Nanobody designs against a bacterial PqqD family protein

The site on this bacterial PqqD family protein posed a problem of mixed chemistry. Its strands and an adjoining helix place aliphatic and aromatic side chains among charged and polar ones, so a binder has to cover nonpolar surface without leaving polar groups cut off from both water and partners. The binder was a 118-residue nanobody. All structures and outcomes here were predicted by computation, and none was measured in an experiment.

Target sequence: MTVMAQVEGLDINEVQDGYVVYQPSQDRVHYLNTTAAVIFEYCDGLQSADEIIAQVASAFDVPAERQGEIRQCLDNLVREGLVAPKA

Starting nanobody: EVQLVESGGGLVQPGGSLTLSCAASGSTSSIDRMAWYRQAPGKKRELVAGISSGGSTYYMDSVKGRFTISRDNAKNSVYLQMNSLRAEDTAVYYCAAIASGLPSSAYWGQGTLVTVSS

Predicted structure:
Amino acid sequence: MTVMAQVEGLDINEVQDGYVVYQPSQDRVHYLNTTAAVIFEYCDGLQSADEIIAQVASAFDVPAERQGEIRQCLDNLVREGLVAPKA
Amino acid sequence: EVQLVESGGGLVQPGGSLTLSCAASGSTSSIDRMAWYRQAPGKKRELVAGISSGGSTYYMDSVKGRFTISRDNAKNSVYLQMNSLRAEDTAVYYCAAIASGLPSSAYWGQGTLVTVSS
Repeated sequence: MTVMAQVEGLDINEVQDGYVVYQPSQDRVHYLNTTAAVIFEYCDGLQSADEIIAQVASAFDVPAERQGEIRQCLDNLVREGLVAPKA
Repeated sequence: EVQLVESGGGLVQPGGSLTLSCAASGSTSSIDRMAWYRQAPGKKRELVAGISSGGSTYYMDSVKGRFTISRDNAKNSVYLQMNSLRAEDTAVYYCAAIASGLPSSAYWGQGTLVTVSS
């Protein structure tokens, strides 16, 4: 079972409209808006991508036709090195 | 495609003031927010202050009440007014410009040194 976890060592700062995340290993700064910040928080190392998408969609009443946006955001977090899959 | 130039660093006495400037050029229309980070010798780079395109500001606790971030959208510039400077404020200060997107990406300047004398 593959679960999704925040990458270790990130400097995460809550701001009014989400998070500003500094990634020291790559000298990168990311802004996560409210939606991305919530998805990022669900990446606790205990839930699969499908479970995270379902929980976010349920908690925020995201209709089925927009749940692909949650998956795309999660995929982007992985691509940028903010979230990693774990076995 | 975005270049950032910091200026305003220097040597200052404790209790003194400095103003840092950061001018952005290039493809600046994608910039959503700007921030100042600092890195003291032997320490990790840390967020100091930031400002969104809508003008919302945020500060680390140790600088609240002493530092003020502001921006001039017409000049694509951000400023950090630093008052009541202390020895622990000694660091290289880096400007970051954070592009819109999810997740977004950022550009860094080369840094400007602030030294608060003992």

Numbering runs sequentially along each chain, with no antibody scheme, and mutations always refer to the binder. The starting nanobody, which could not be placed reliably on the target, served as the initial running best.

Design 1 made L102->I + S104->K in CDR3, where neither original residue had known contacts. The predicted effect was negative. The binding mode stayed uncertain, giving no structural explanation.

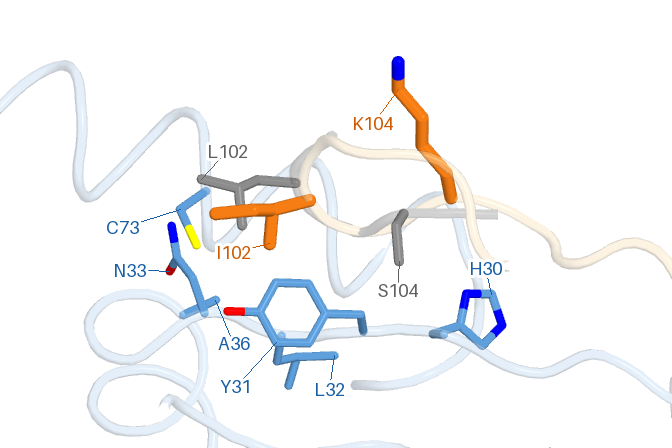
L102->I + S104->K with target H30, Y31 and L32, showing old side chains in gray, new ones in orange and target residues in blue. Dashes in these pictures mark polar contacts in a single prediction; the text follows the consensus of the predictions, so the two can differ.

Design 2 replaced adjacent CDR3 serines, also without assigned partners, through S104->L + S105->G. This was computed to be unfavorable. No dependable pose emerged, and the effects of added bulk and added flexibility could not be separated.

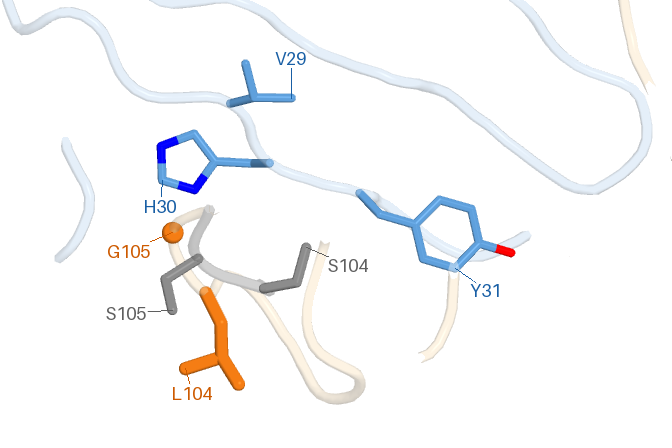
S104->L + S105->G beside target V29, H30 and Y31.

Design 3 changed the first of those serines alone, S104->R. Its predicted effect was negative. The nanobody remained unplaced, but the result suggested that a long, cationic side chain suited this position less than a small hydroxyl.

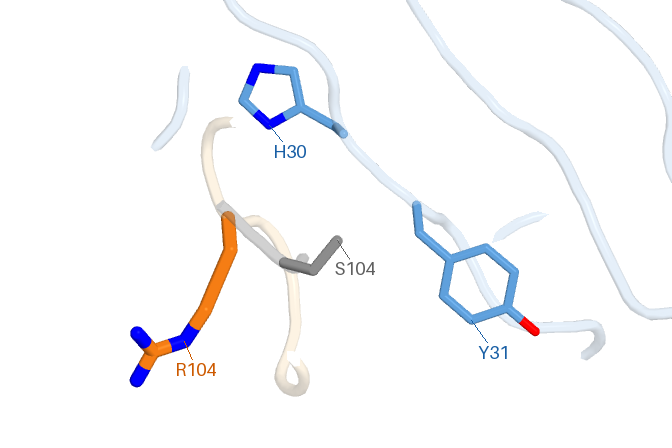
S104->R with target H30 and Y31.

Design 4 combined Y58->E + A106->M, in CDR2 and CDR3, again with no established contacts to start from. The pair was computed to be unfavorable. Its orientation was unresolved, so the cause was unclear, and the starting sequence remained the running best.

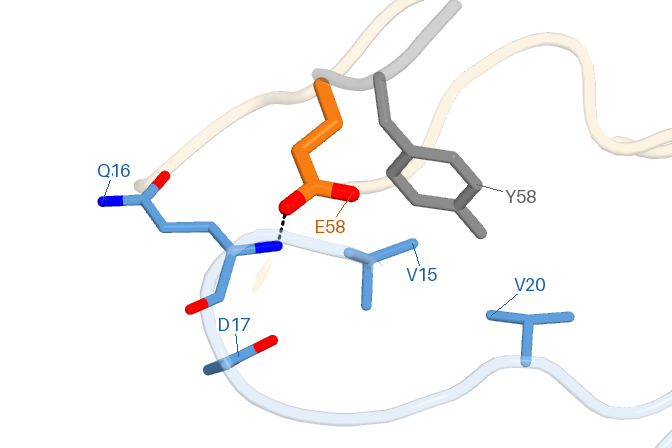
Y58->E with target V15, Q16, D17 and V20.

Design 5 made L102->F + A106->T at CDR3 positions whose partners were still unknown. The modelled interface improved, and both mutations entered the running best. A well-defined pose appeared, with F102 against target H30, N76, L77, E80 and L82, between strand and helix. T106 rested on target V29 and hydrogen-bonded to its backbone. The broad ring plausibly filled that space better than leucine while threonine secured the strand, although this design isolated neither contribution.

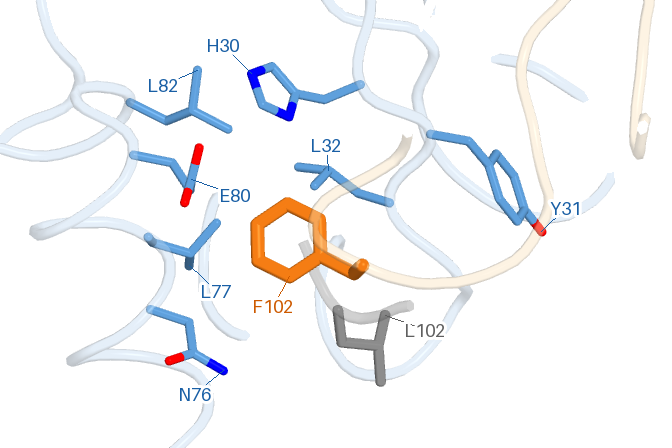
L102->F among target H30, L32, N76, L77, E80 and L82.

Design 6, Y58->M, replaced a CDR2 tyrosine lying across target V15 and V20. The predicted effect was about neutral, and tyrosine was retained. M58 reached only target V15, while binder R33 gained a hydrogen bond to target Y31. Methionine may have preserved enough nonpolar cover, or the new bond may have offset the loss.

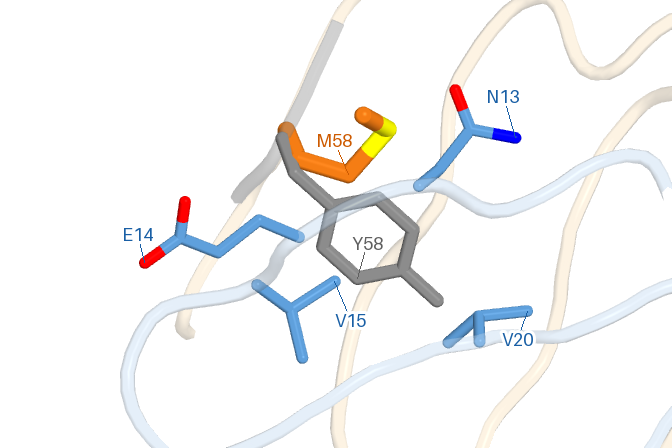
Y58->M with target N13, E14, V15 and V20.

Design 7, T106->E, altered the residue that engaged target V29 and its backbone. The modelled interface deteriorated, and the pose became uncertain. Glutamate is longer than threonine and normally cannot donate a side-chain hydrogen bond, and its charge was probably ill suited to lying against valine.

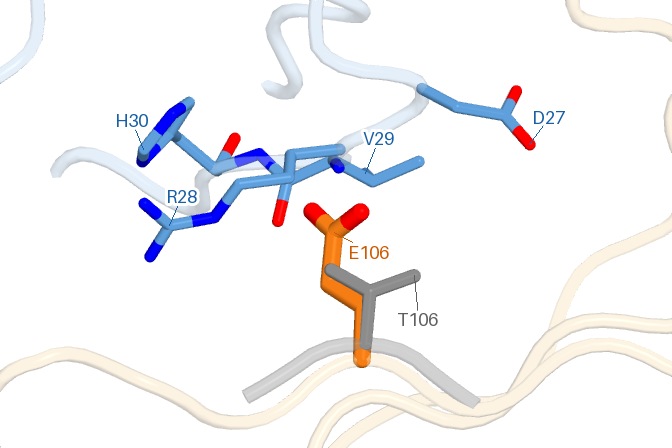
T106->E laid onto the earlier design's pose, with target D27, R28, V29 and H30.

Design 8 made D32->W + S56->D. In CDR1, D32 had only grazed target Y31, while S56 in CDR2 had hydrogen-bonded to target Q16. The predicted effect was strongly negative. No reliable placement survived. Either the bulk of tryptophan or the exchange of a hydroxyl for a carboxylate could have been responsible.

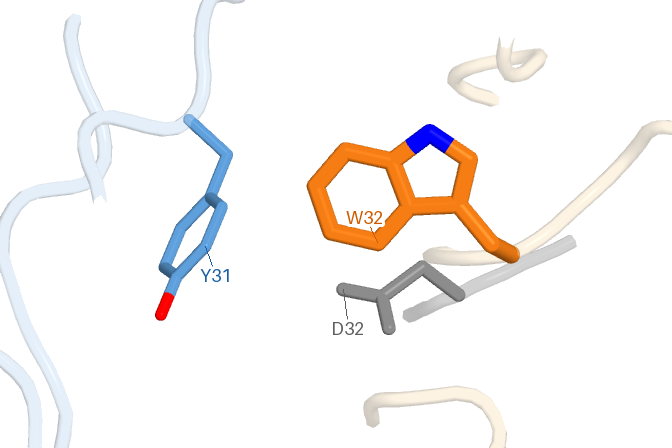
D32->W beside target Y31.

Design 9 made D32->E + A99->P. D32 had brushed target Y31, and A99 in CDR3 had no persistent partner. The predicted effect was positive, and both were carried forward. Neither new residue held a steady contact, though binder P103 now met target N76 and binder L47 lost a backbone hydrogen bond to target D11. These contacts did not readily explain the gain. Proline may have stiffened CDR3 in a useful shape, but its share was not isolated.

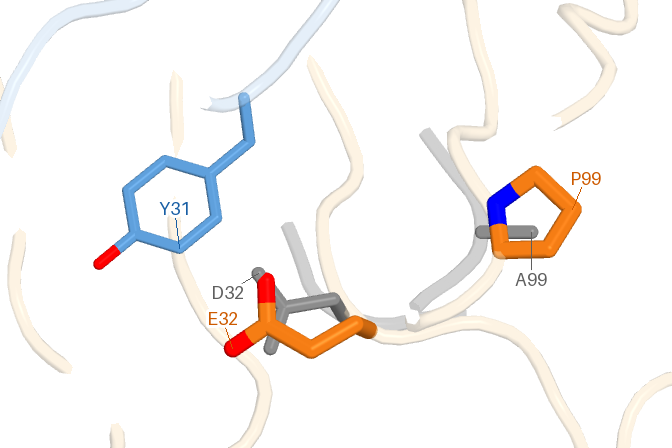
D32->E + A99->P with target Y31.

Design 10 changed CDR2 through S52->T + Y58->V. S52 had made no lasting contact, whereas Y58 covered target V15 and V20. The modelled interface deteriorated sharply, leaving no trustworthy pose. Valine may have been too short to cover that patch, or threonine's extra methyl may have disturbed the loop.

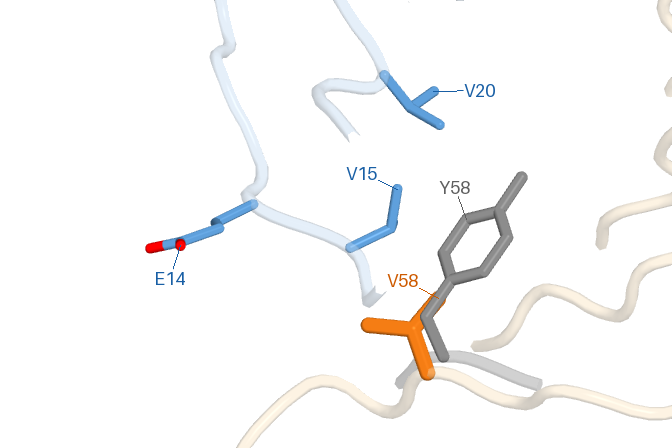
Y58->V with target E14, V15 and V20.

Design 11 made R33->A + F102->D. R33 in CDR1 had leaned on target Y31, and F102 sat among target H30, L32, N76, L77, E80 and L82. The pair was computed to be highly unfavorable, and the binding mode was lost. Burying a carboxylate among leucines would be costly, although shortening R33 could also have contributed.

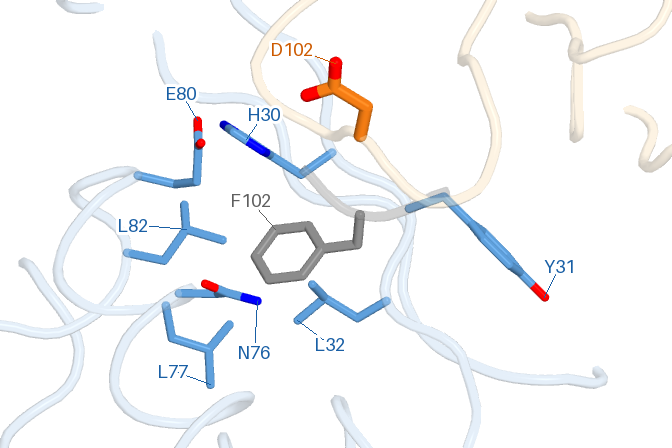
F102->D among target H30, L32, N76, L77, E80 and L82.

Design 12, R33->I, changed only the arginine lying against target Y31. The modelled interface improved greatly, making this the running best. I33 touched both target V20 and Y31, suggesting that a compact, branched hydrocarbon matched this nonpolar patch better than a long, charged chain.

Other contacts shifted too. Binder E32 settled against target Y31, and framework R45 exchanged packing on target Y22 for a backbone hydrogen bond to it and contact with target D27. Binder L47 left target N13, and binder S56 lost a hydrogen bond to target Q16.

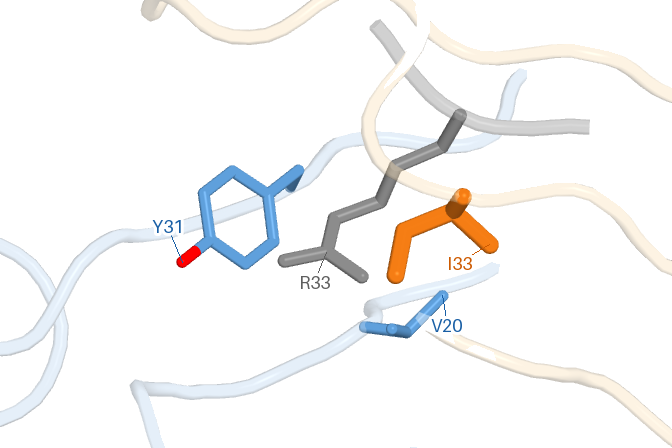
R33->I with target V20 and Y31.

Design 13 made I33->F + Y58->L. I33 had covered target V20 and Y31, and Y58 by then spanned target N13, V15 and V20. The predicted effect was negative. F33 kept the same partners, but L58 and binder S56 both lost target V15, and binder R45, L47 and S56 resumed their earlier contacts. Poorer cover of that valine or the larger ring at 33 might have accounted for the decline.

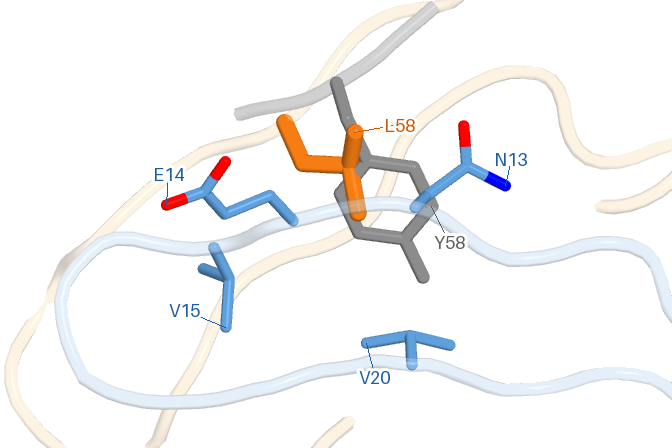
Y58->L with target N13, E14, V15 and V20.

Design 14, I33->R + T106->A, restored starting residues where isoleucine had met target V20 and Y31 and threonine had held target V29. This was computed to be strongly unfavorable. R33 kept target Y31 and formed a salt bridge with target D17, but lost V20. A106 still touched target V29, with a hydrogen bond between their backbones. Given design 12, losing isoleucine probably explained much of the cost, which the salt bridge did not repay.

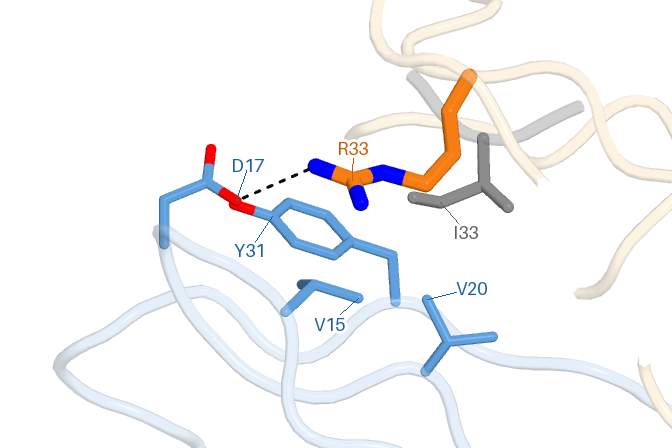
I33->R with target V15, D17, V20 and Y31.

Design 15, Y58->R, replaced the ring spanning target N13, V15 and V20. The modelled interface deteriorated markedly. R58 retained only target V15, and binder R45 and L47 returned to their earlier arrangement. Methionine had been tolerated with that same lone partner, so charge beside the valines was a likelier cause than ring loss alone, though that comparison predated I33.

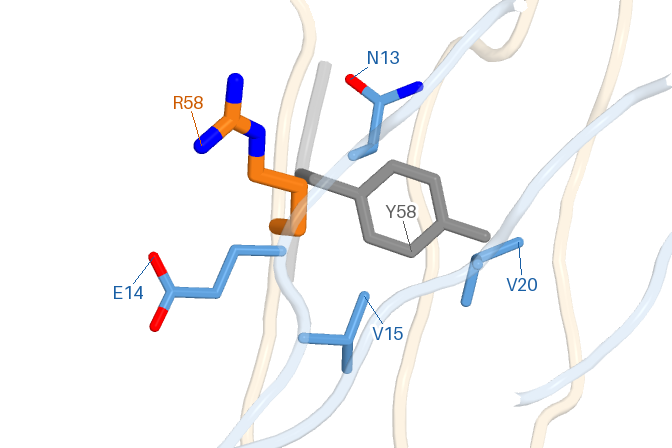
Y58->R with target N13, E14, V15 and V20.

Design 16, F102->N, changed the residue enclosed by target H30, L32, N76, L77, E80 and L82. The predicted effect was strongly negative, and the nanobody could no longer be placed with confidence. A small amide presumably left space unfilled and found few hydrogen-bond partners among the leucines.

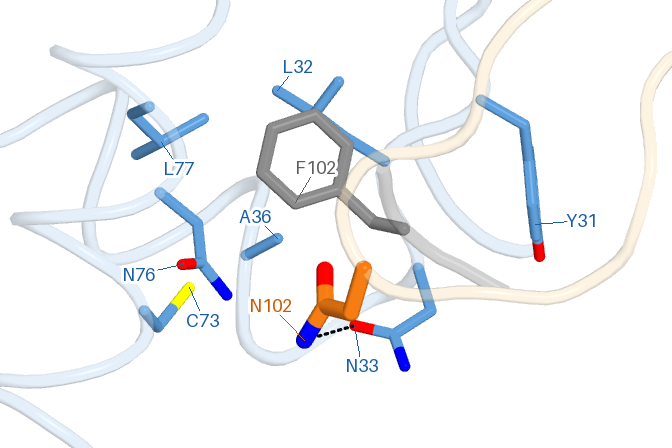
F102->N with target Y31, L32, C73, N76 and L77.

Design 17, F102->S, exchanged the same ring between the target's strand and helix. It was computed to be highly unfavorable, again without a settled pose. Since serine and asparagine are both neutral, losing nonpolar bulk appeared sufficient to undo the interface without any buried charge.

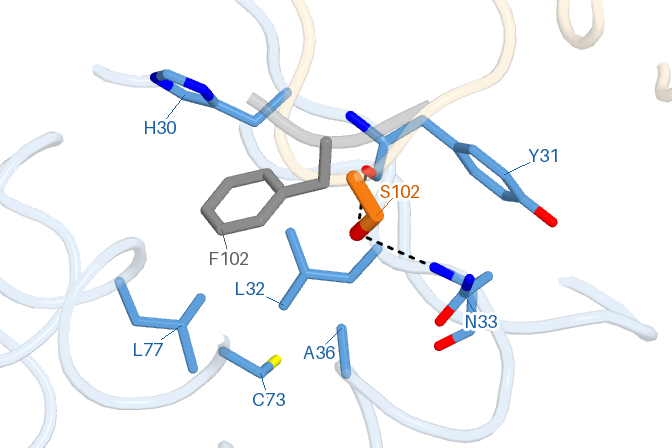
F102->S with target H30, Y31, L32, C73 and L77.

Design 18 made G101->A + F102->L. G101 had lightly touched target Y31, next to F102 in its leucine-lined pocket. The modelled interface deteriorated severely, and its geometry became uncertain. Leucine may have lacked the ring's reach, consistent with the unplaced starting sequence, but alanine could also have crowded or strained the loop.

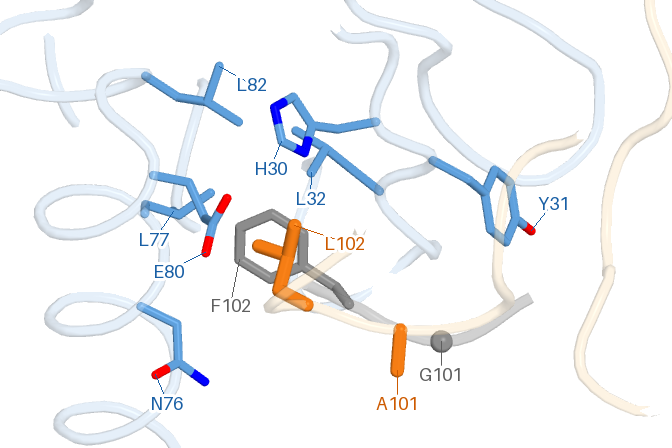
G101->A + F102->L with target H30, Y31, L32, L77 and L82.

Design 19 made I33->Y + S104->R. I33 had rested on target V20 and Y31, while S104 lay against target H30 and hydrogen-bonded to the backbone of target Y31. The predicted effect was strongly negative. Y33 kept its partners and added target V15, but R104 lost both serine interactions and merely skimmed target R28. Losing that backbone bond was a plausible cause, in line with design 3, although tyrosine's bulk could not be excluded.

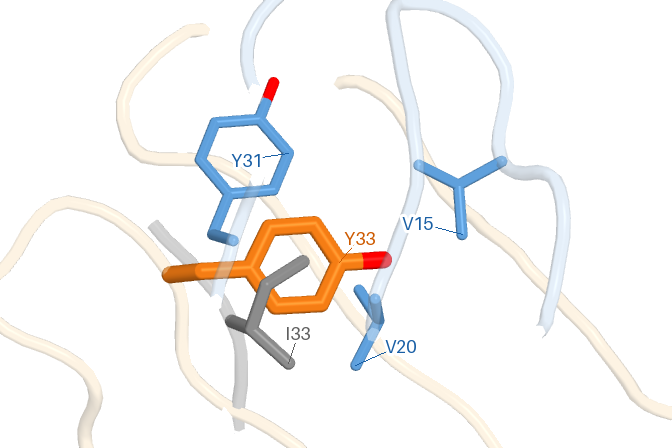
I33->Y with target V15, V20 and Y31.

The best overall was design 12, carrying D32->E + R33->I + A99->P + L102->F + A106->T. It was computed to be far more favorable than the start and had a confidently modelled interface.

Its sequence: EVQLVESGGGLVQPGGSLTLSCAASGSTSSIEIMAWYRQAPGKKRELVAGISSGGSTYYMDSVKGRFTISRDNAKNSVYLQMNSLRAEDTAVYYCAAIPSGFPSSTYWGQGTLVTVSS

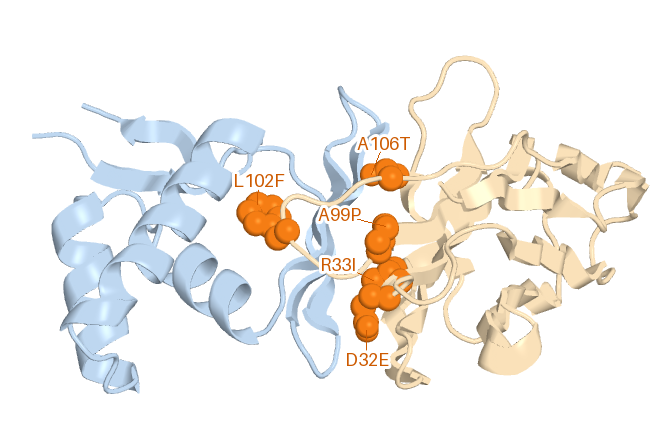
The whole final complex, with the target pale blue, the binder pale orange and side chains that differ from the start as orange spheres.

The predictions favored a binder that covered the target's nonpolar patches and hydrogen-bonded to its strand backbone. The clearest preferences were phenylalanine at 102, among target L32, L77 and L82, and compact isoleucine at 33, over target V20 and Y31. Position 58 favored a large uncharged side chain over target V15 and V20, with tyrosine retained and methionine tolerated earlier. Small hydroxyl residues at 104 and 106 reached the backbones of target Y31 and V29, while E32 and P99 were supported only as a pair. Binder S56, I98 and P103 and framework Y37, R45 and W108 completed the interface, though none was tested alone.

The predictions disfavored small polar residues at 102, arginine at 33, 58 or 104, and glutamate at 106. Larger aromatics at 33 and shorter aliphatics at 58 also fared poorly, but only alongside other mutations. Despite the charged residues around this site, close nonpolar fit and short hydrogen-bonding side chains were expected to serve a binder better than added charge at these positions.